Side-chain changes in a minibinder for a Methanobacteriaceae protein

The target was the dinitrogenase iron-molybdenum cofactor biosynthesis domain-containing protein from Methanobacteriaceae.

Target sequence: MKIAVASSGDDIKSEASRFFGRAQFFIIAEIKNGKIEFFKSVANSATSESSGAGIKAAQLIANEGVDAIISTAIGPNAFELLNNLNIKIYKSTQGSVEENLKLFNQGKLQEVTSPATTRGRRGGRIL

Starting binder sequence: PLPGDSPEAREERRRHFYQLLRINIRWHLNSLAGRPDAAAEAMRELKAFAGNPELMRSAYLYAAELDPDFADMVVSQIFDTVRAHQ

Predicted starting complex, target first:
Amino acid sequence: MKIAVASSGDDIKSEASRFFGRAQFFIIAEIKNGKIEFFKSVANSATSESSGAGIKAAQLIANEGVDAIISTAIGPNAFELLNNLNIKIYKSTQGSVEENLKLFNQGKLQEVTSPATTRGRRGGRIL
Amino acid sequence: PLPGDSPEAREERRRHFYQLLRINIRWHLNSLAGRPDAAAEAMRELKAFAGNPELMRSAYLYAAELDPDFADMVVSQIFDTVRAHQ
Repeated sequence: MKIAVASSGDDIKSEASRFFGRAQFFIIAEIKNGKIEFFKSVANSATSESSGAGIKAAQLIANEGVDAIISTAIGPNAFELLNNLNIKIYKSTQGSVEENLKLFNQGKLQEVTSPATTRGRRGGRIL
Repeated sequence: PLPGDSPEAREERRRHFYQLLRINIRWHLNSLAGRPDAAAEAMRELKAFAGNPELMRSAYLYAAELDPDFADMVVSQIFDTVRAHQ
């Protein structure tokens, strides 16, 4: 099973990111028998985009062949793309990427079934 | 939506977009996994789709509805991929 985690850094000890499309990295972890077999980092080239960062990040992650992602704020267009590609979405918690993966393996992360909305002037809609 | 657009026409464009996207993803996955026969099959399908201007326009129009910059990126990436494997 392959899982993408939105991350602030390139290591599993890094803090999980609060945002999907503007996360600096995605940690792509392969899980077998409840254990992390290996992981890699993918720098998120969409972080510099003025628009569409979320859907561009979703495409980047889909090309990695993940079964699920762990993140928090996912806009409606990124949500549509991931959902149509049968990529499940789980809500991250405060903590490291590694801590979030352990919680995922224990079935303790909540599945996200609707997109997030952002309403701040800087935030606008996440696409 | 485009002038004169119907829900059926938009759904057709959506179907074409996700058809193209799934083919492209299958190419990437099989290439990364070192499965050359499956990757070649996906590439043949990708070439067939990309070689049809009406299908590409249909897929592009739906992607542009979501985000125009995303549509340009996806279409450019697909054409670059096809060109690299001629």

All the structures and binding effects described here were predicted by computer, and none was measured in a laboratory.

The first variant carried F70W, which enlarged an aromatic ring in the binder's fourth helix. The starting design had no reliable placement on the target, so F70 had no contacts to name. The variant was a poorer predicted binder and was set aside. Its placement was uncertain too, leaving the result unexplained.

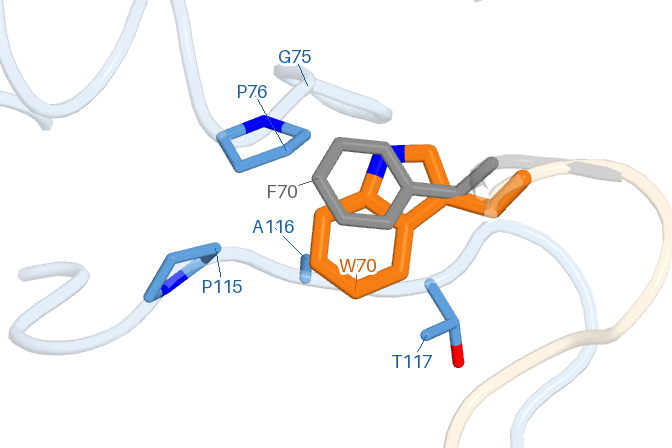
F70W is shown with the old binder laid onto the new pose, the old side chain in gray, the new one in orange, and target residues G75, P76, P115, A116 and T117 in blue. In every panel, a dashed line is a polar contact in that particular model; the text follows the consensus of the predictions, so the two can differ.

Next, L21N put a polar amide in place of a leucine in the first helix, again one with no known partners. This gave a poorer predicted binder, and the parent sequence stayed. No trustworthy pose emerged, though asparagine's low helix propensity may have played a part.

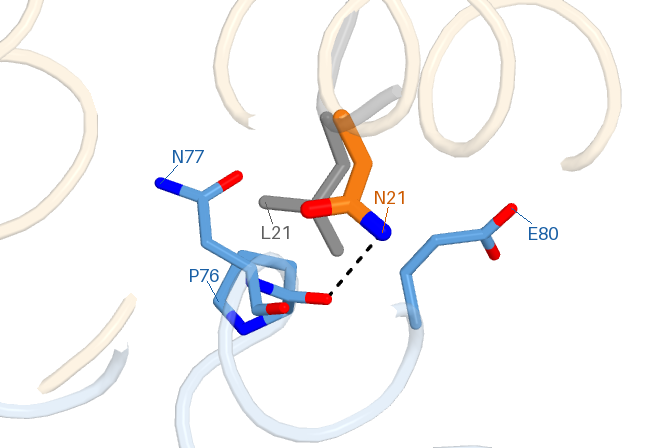
L21N appears near target P76, N77 and E80, with the old binder laid onto the new pose.

D69A removed a negative charge from the fourth helix, where the aspartate had no assignable contacts. The variant was neither a better nor a poorer predicted binder and was not kept. It still lacked a settled position on the target.

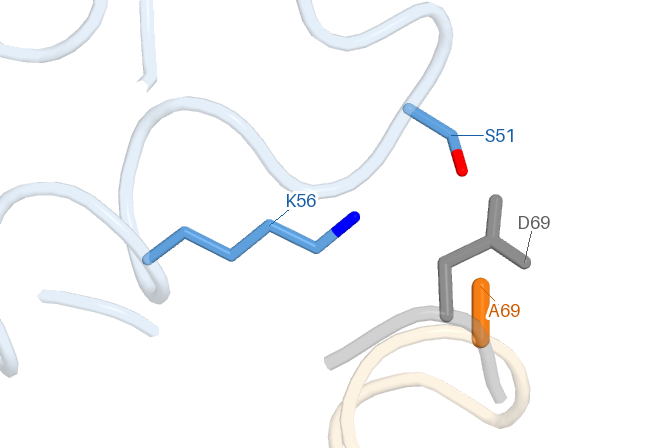
D69A is shown beside target S51 and K56.

R14K, L66D and F70Y came together, in the first, third and fourth helices, replacing residues whose contacts were likewise undefined. The combination was a poorer predicted binder and was dropped. With three simultaneous mutations and no dependable pose, this variant alone could not show which was responsible.

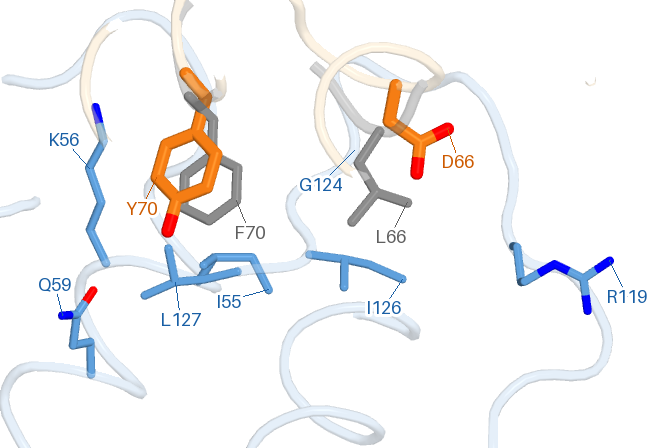
F70Y and L66D are shown with target residues including I55, K56, Q59 and L127, with the old binder laid onto the new pose.

F70Y was then made alone, adding a hydroxyl to the phenylalanine of the unplaced starting design. This was a better predicted binder and became the parent sequence. The binder now had a defined pose, with Y70 lying against I55, K56 and Q59 on a target helix and hydrogen bonding to Q59. Tyrosine probably suited this patch because its ring could cover nonpolar atoms while offering a hydroxyl that phenylalanine and tryptophan lack. By comparison, the previous loss pointed to R14K, L66D or both.

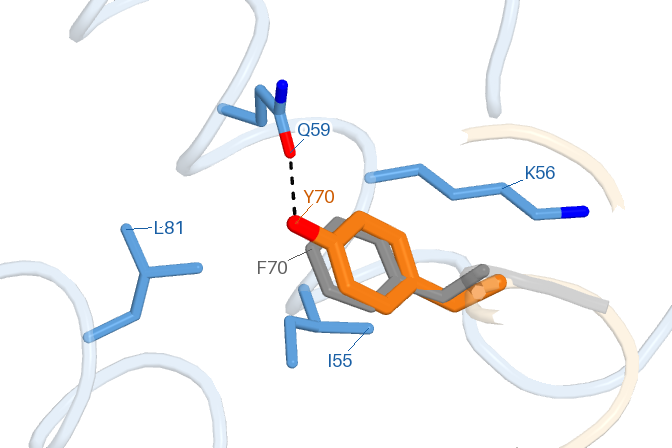
F70Y is shown with target I55, K56, Q59 and L81.

R22M replaced a first-helix arginine that hydrogen bonded to the backbone of target N84. The result was a poorer predicted binder, so arginine stayed. Methionine rested on target N84 and L85, and the binder shifted. Its F17 and Y18 reached target I55, and Y18 bonded to the backbone of target N77, while R14 and Y18 left target N84 and L21 left target L85. The arginine's bond may have held the helix in register.

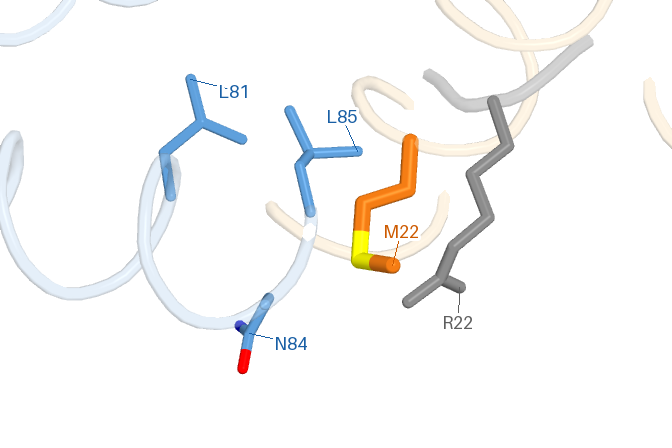
R22M is shown with target L81, N84 and L85.

Y70Q exchanged the tyrosine on target I55, K56 and Q59 for a flexible amide. It made a far poorer predicted binder and was discarded. The binder could no longer be placed with confidence. Since glutamine can also form hydrogen bonds, a polar group without the ring was apparently not enough.

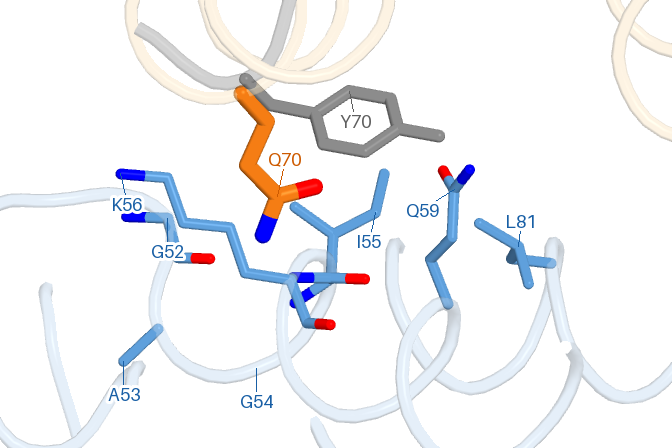
Y70Q is shown with target residues including I55, K56 and Q59, with the variant laid onto the earlier design's pose.

The next variant combined L29K, D69S and V74L. In the first helix, L29 had rested on target E64 and G65. In the fourth, D69 had hydrogen bonded to target S51, and V74 had grazed target Q59. A far better predicted binder resulted, and all three mutations entered the parent sequence.

K29 stayed against target G65 and formed a salt bridge with the target's loop residue D67. S69 hydrogen bonded to target K56, while L74 still only grazed Q59. Elsewhere, binder N24 bonded to target N63, binder L32 met target E64, and the binder's own D67 bonded to target S51. The new charge pair was a plausible contributor, but the credit could not be divided among the mutations.

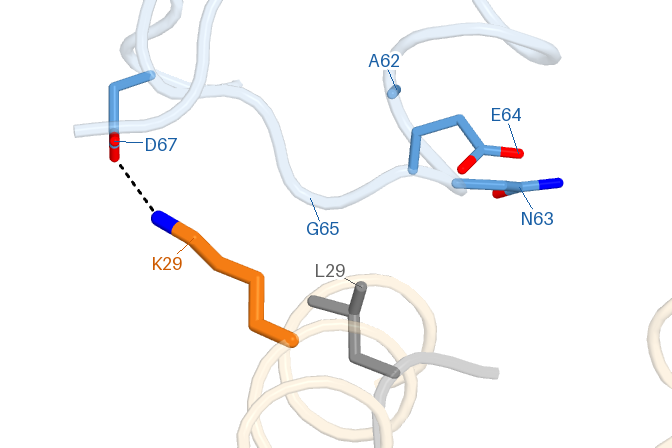
L29K is shown with target A62, N63, E64, G65 and D67.

K29I put a branched hydrocarbon in place of the lysine that touched target G65 and paired with target D67. The variant was a poorer predicted binder, and lysine was retained. Isoleucine kept the G65 contact but could not make the salt bridge. Binder N24 also lost its bond to target N63, and binder M73 came away from target Q59. This supported the idea that a positive charge served position 29 better than nonpolar bulk.

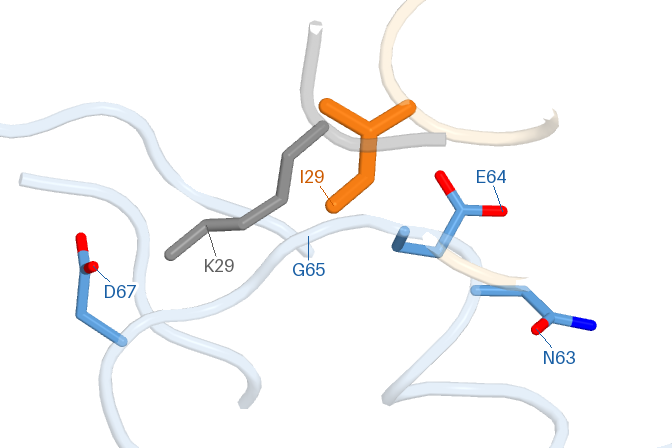
K29I is shown with target N63, E64, G65 and D67.

L21A, K29T and Q77H were made together. L21 had sat against target L81 and L85, K29 had engaged target G65 and D67, and Q77, in the fourth helix, had brushed target Q59 and N63. This was a far poorer predicted binder and went no further. The pose moved, leaving A21, T29 and H77 in only faint contact with target L85, G65 and N63, respectively. Losing nonpolar packing and the salt bridge at once was a likely cause, though no mutation was isolated.

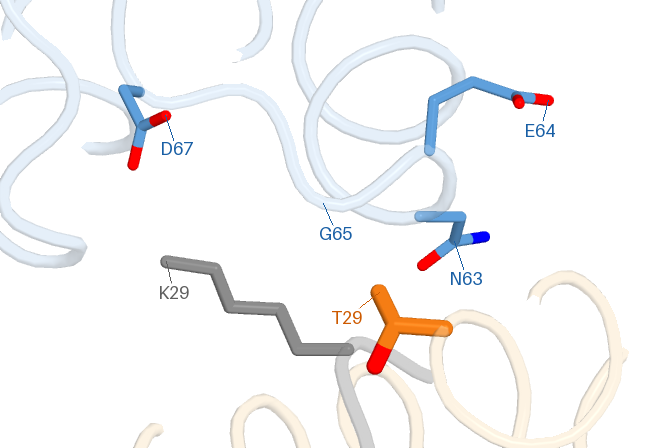
K29T is shown with target N63, E64, G65 and D67.

Y18K introduced a charge where a first-helix tyrosine lay on target L81 and N84. The variant was a comparable predicted binder, and the parent sequence stood. Lysine kept only N84. Binder R14 lost its bond to target N84 and binder L21 lost its packing on target L81 and L85, while binder Y70 gained contact with L81. That gain may have compensated, but the contacts did not fully explain the tolerance.

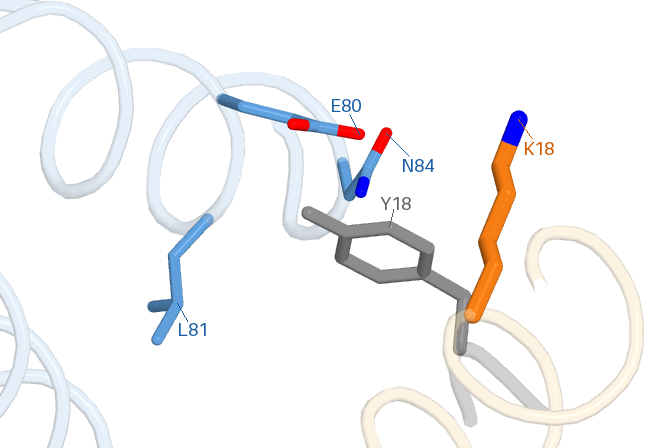
Y18K is shown with target E80, L81 and N84.

T81D changed a fourth-helix threonine that had no persistent contact with the target. As a predicted binder, the variant was about level with the parent sequence and was not adopted. Aspartate found no partner either, presumably because the position lay outside the interface.

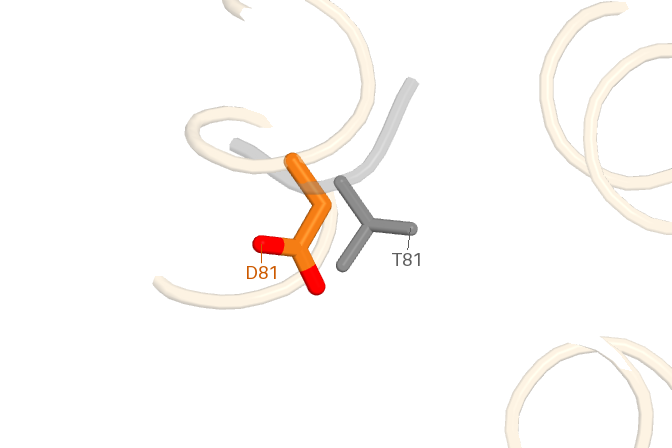
T81D is shown with no target residue close enough to draw.

Y70Q was tried again, now in the parent sequence containing K29, S69 and L74. The tyrosine still covered target I55, K56 and Q59 and bonded to Q59. Once more the variant was a far poorer predicted binder, and tyrosine stayed. Glutamine only skimmed target E49, S51, G52 and K56. Binder D67 lost its hold on target S51, and binder S69 lost its bond to target K56, suggesting that the ring also helped position its neighbors.

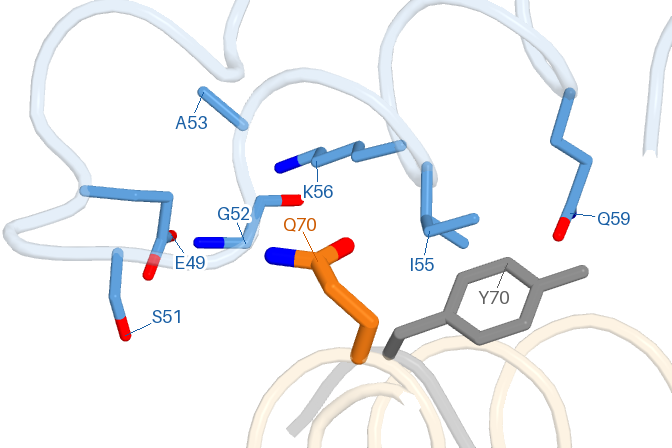
Y70Q is shown with target residues including E49, S51, G52, K56 and Q59.

Y18F took the hydroxyl off the tyrosine resting on target L81 and N84. It gave a similar predicted binder and was not carried forward. Phenylalanine kept both contacts and also reached target E80. The hydroxyl seemed dispensable here, unlike the one at binder position 70, where tyrosine made a hydrogen bond.

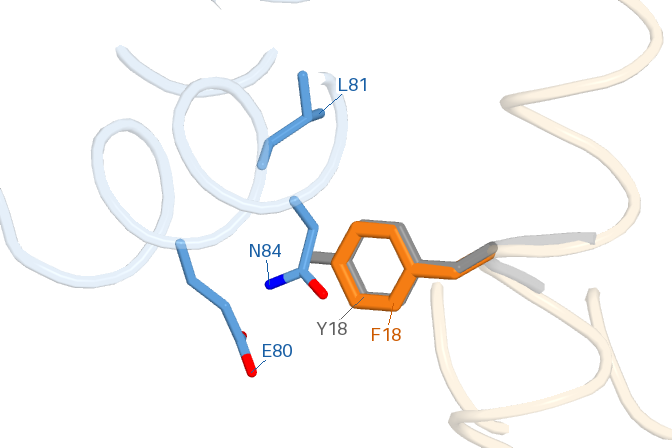
Y18F is shown with target E80, L81 and N84.

E65N neutralized a third-helix glutamate with no stable target partner. Predicted binding was essentially unchanged, so glutamate remained. Asparagine made no lasting contact either, and the charge there probably mattered little.

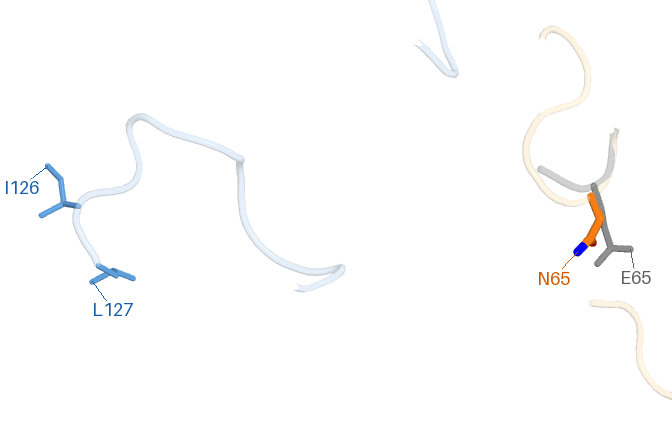
E65N is shown with target I126 and L127.

P1Q altered the loop residue at the binder's amino terminus, which did not consistently touch the target. The variant was much the same as a predicted binder and was left behind. Glutamine was equally unengaged. Binder K29 lost its packing on target G65, a distant change that apparently cost little.

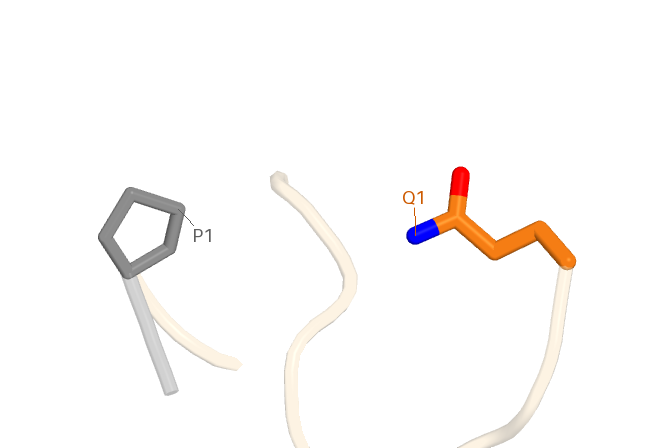
P1Q is shown with the old binder laid onto the new pose and no target residue near enough to draw.

P68R replaced a proline at the start of the fourth helix, also without a regular target contact. This was about as good a predicted binder as the parent sequence, which was kept. Despite its length and charge, arginine found no steady partner, which probably explained the indifference.

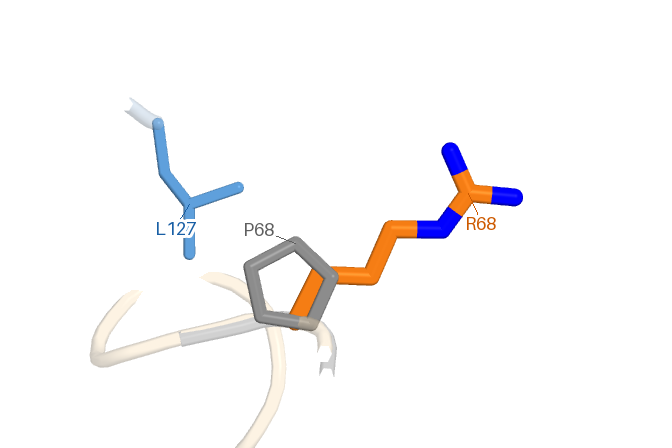
P68R is shown with target L127.

I25R placed a long, charged side chain in the first helix, where isoleucine had nestled against target A62, N63 and L85. The variant was a better predicted binder and became the parent sequence. Arginine hydrogen bonded to the backbone of target V66 and L85 and lay against target L85 and I87, while binder Q77 gained a bond to target N63. Its hydrocarbon stem likely preserved nonpolar contact while its tip reached backbone carbonyls, to which an isoleucine side chain cannot bond.

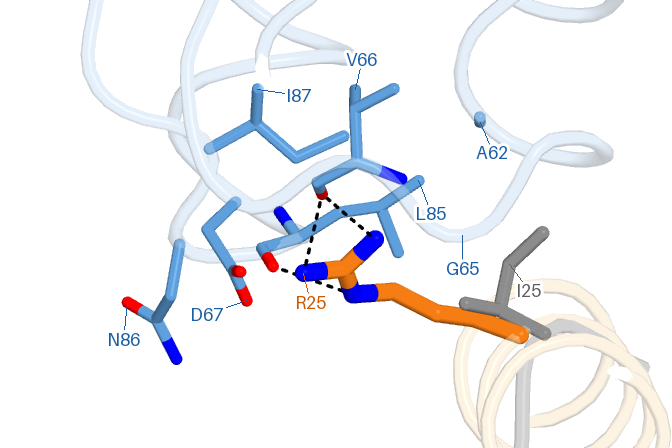
I25R is shown with target residues including A62, V66, L85 and I87.

That variant was the best overall, carrying I25R, L29K, D69S, F70Y and V74L. It was a far better predicted binder than the starting design, with a confidently modelled interface.

Final binder sequence: PLPGDSPEAREERRRHFYQLLRINRRWHKNSLAGRPDAAAEAMRELKAFAGNPELMRSAYLYAAELDPSYADMLVSQIFDTVRAHQ

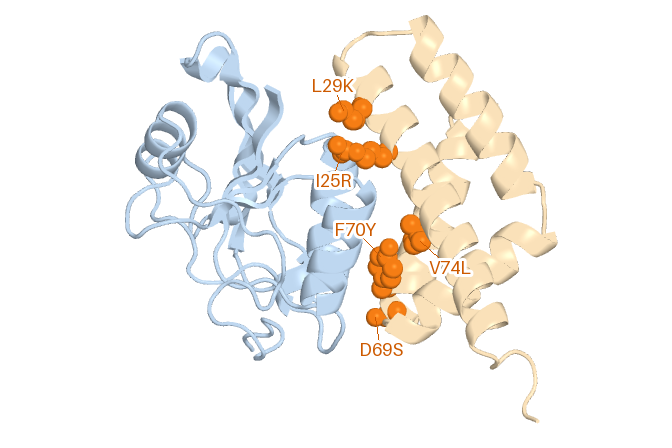
The whole final complex is shown with the target in pale blue, the binder in pale orange, and side chains that differ from the start as orange spheres.

Taken together, the predictions favored a binder that met this target with its first and fourth helices. The clearest preference was for tyrosine at binder position 70, with a ring against target I55, K56 and Q59 and a hydrogen bond to Q59. Around it, binder D67, S69 and Q77 bonded to target S51, K56 and N63, respectively, and binder M73 and L74 lay against target Q59, although their separate contributions were not established.

On the first helix, the predictions favored long, basic side chains: arginines at 22 and 25 to bond with the target backbone at N84, L85 and V66, and lysine at 29 to pair with target D67. Binder R14 added a salt bridge with target E80, binder L21 covered target L81 and L85, and binder N24, H28 and L32 lined target N63 and E64. Position 18 accepted lysine or phenylalanine, and the mutations at 1, 65, 68 and 81 made little difference. The predictions disfavored trading Y70 for glutamine, replacing R22 or K29 with a nonpolar residue and, less certainly, putting a small or polar side chain at position 21.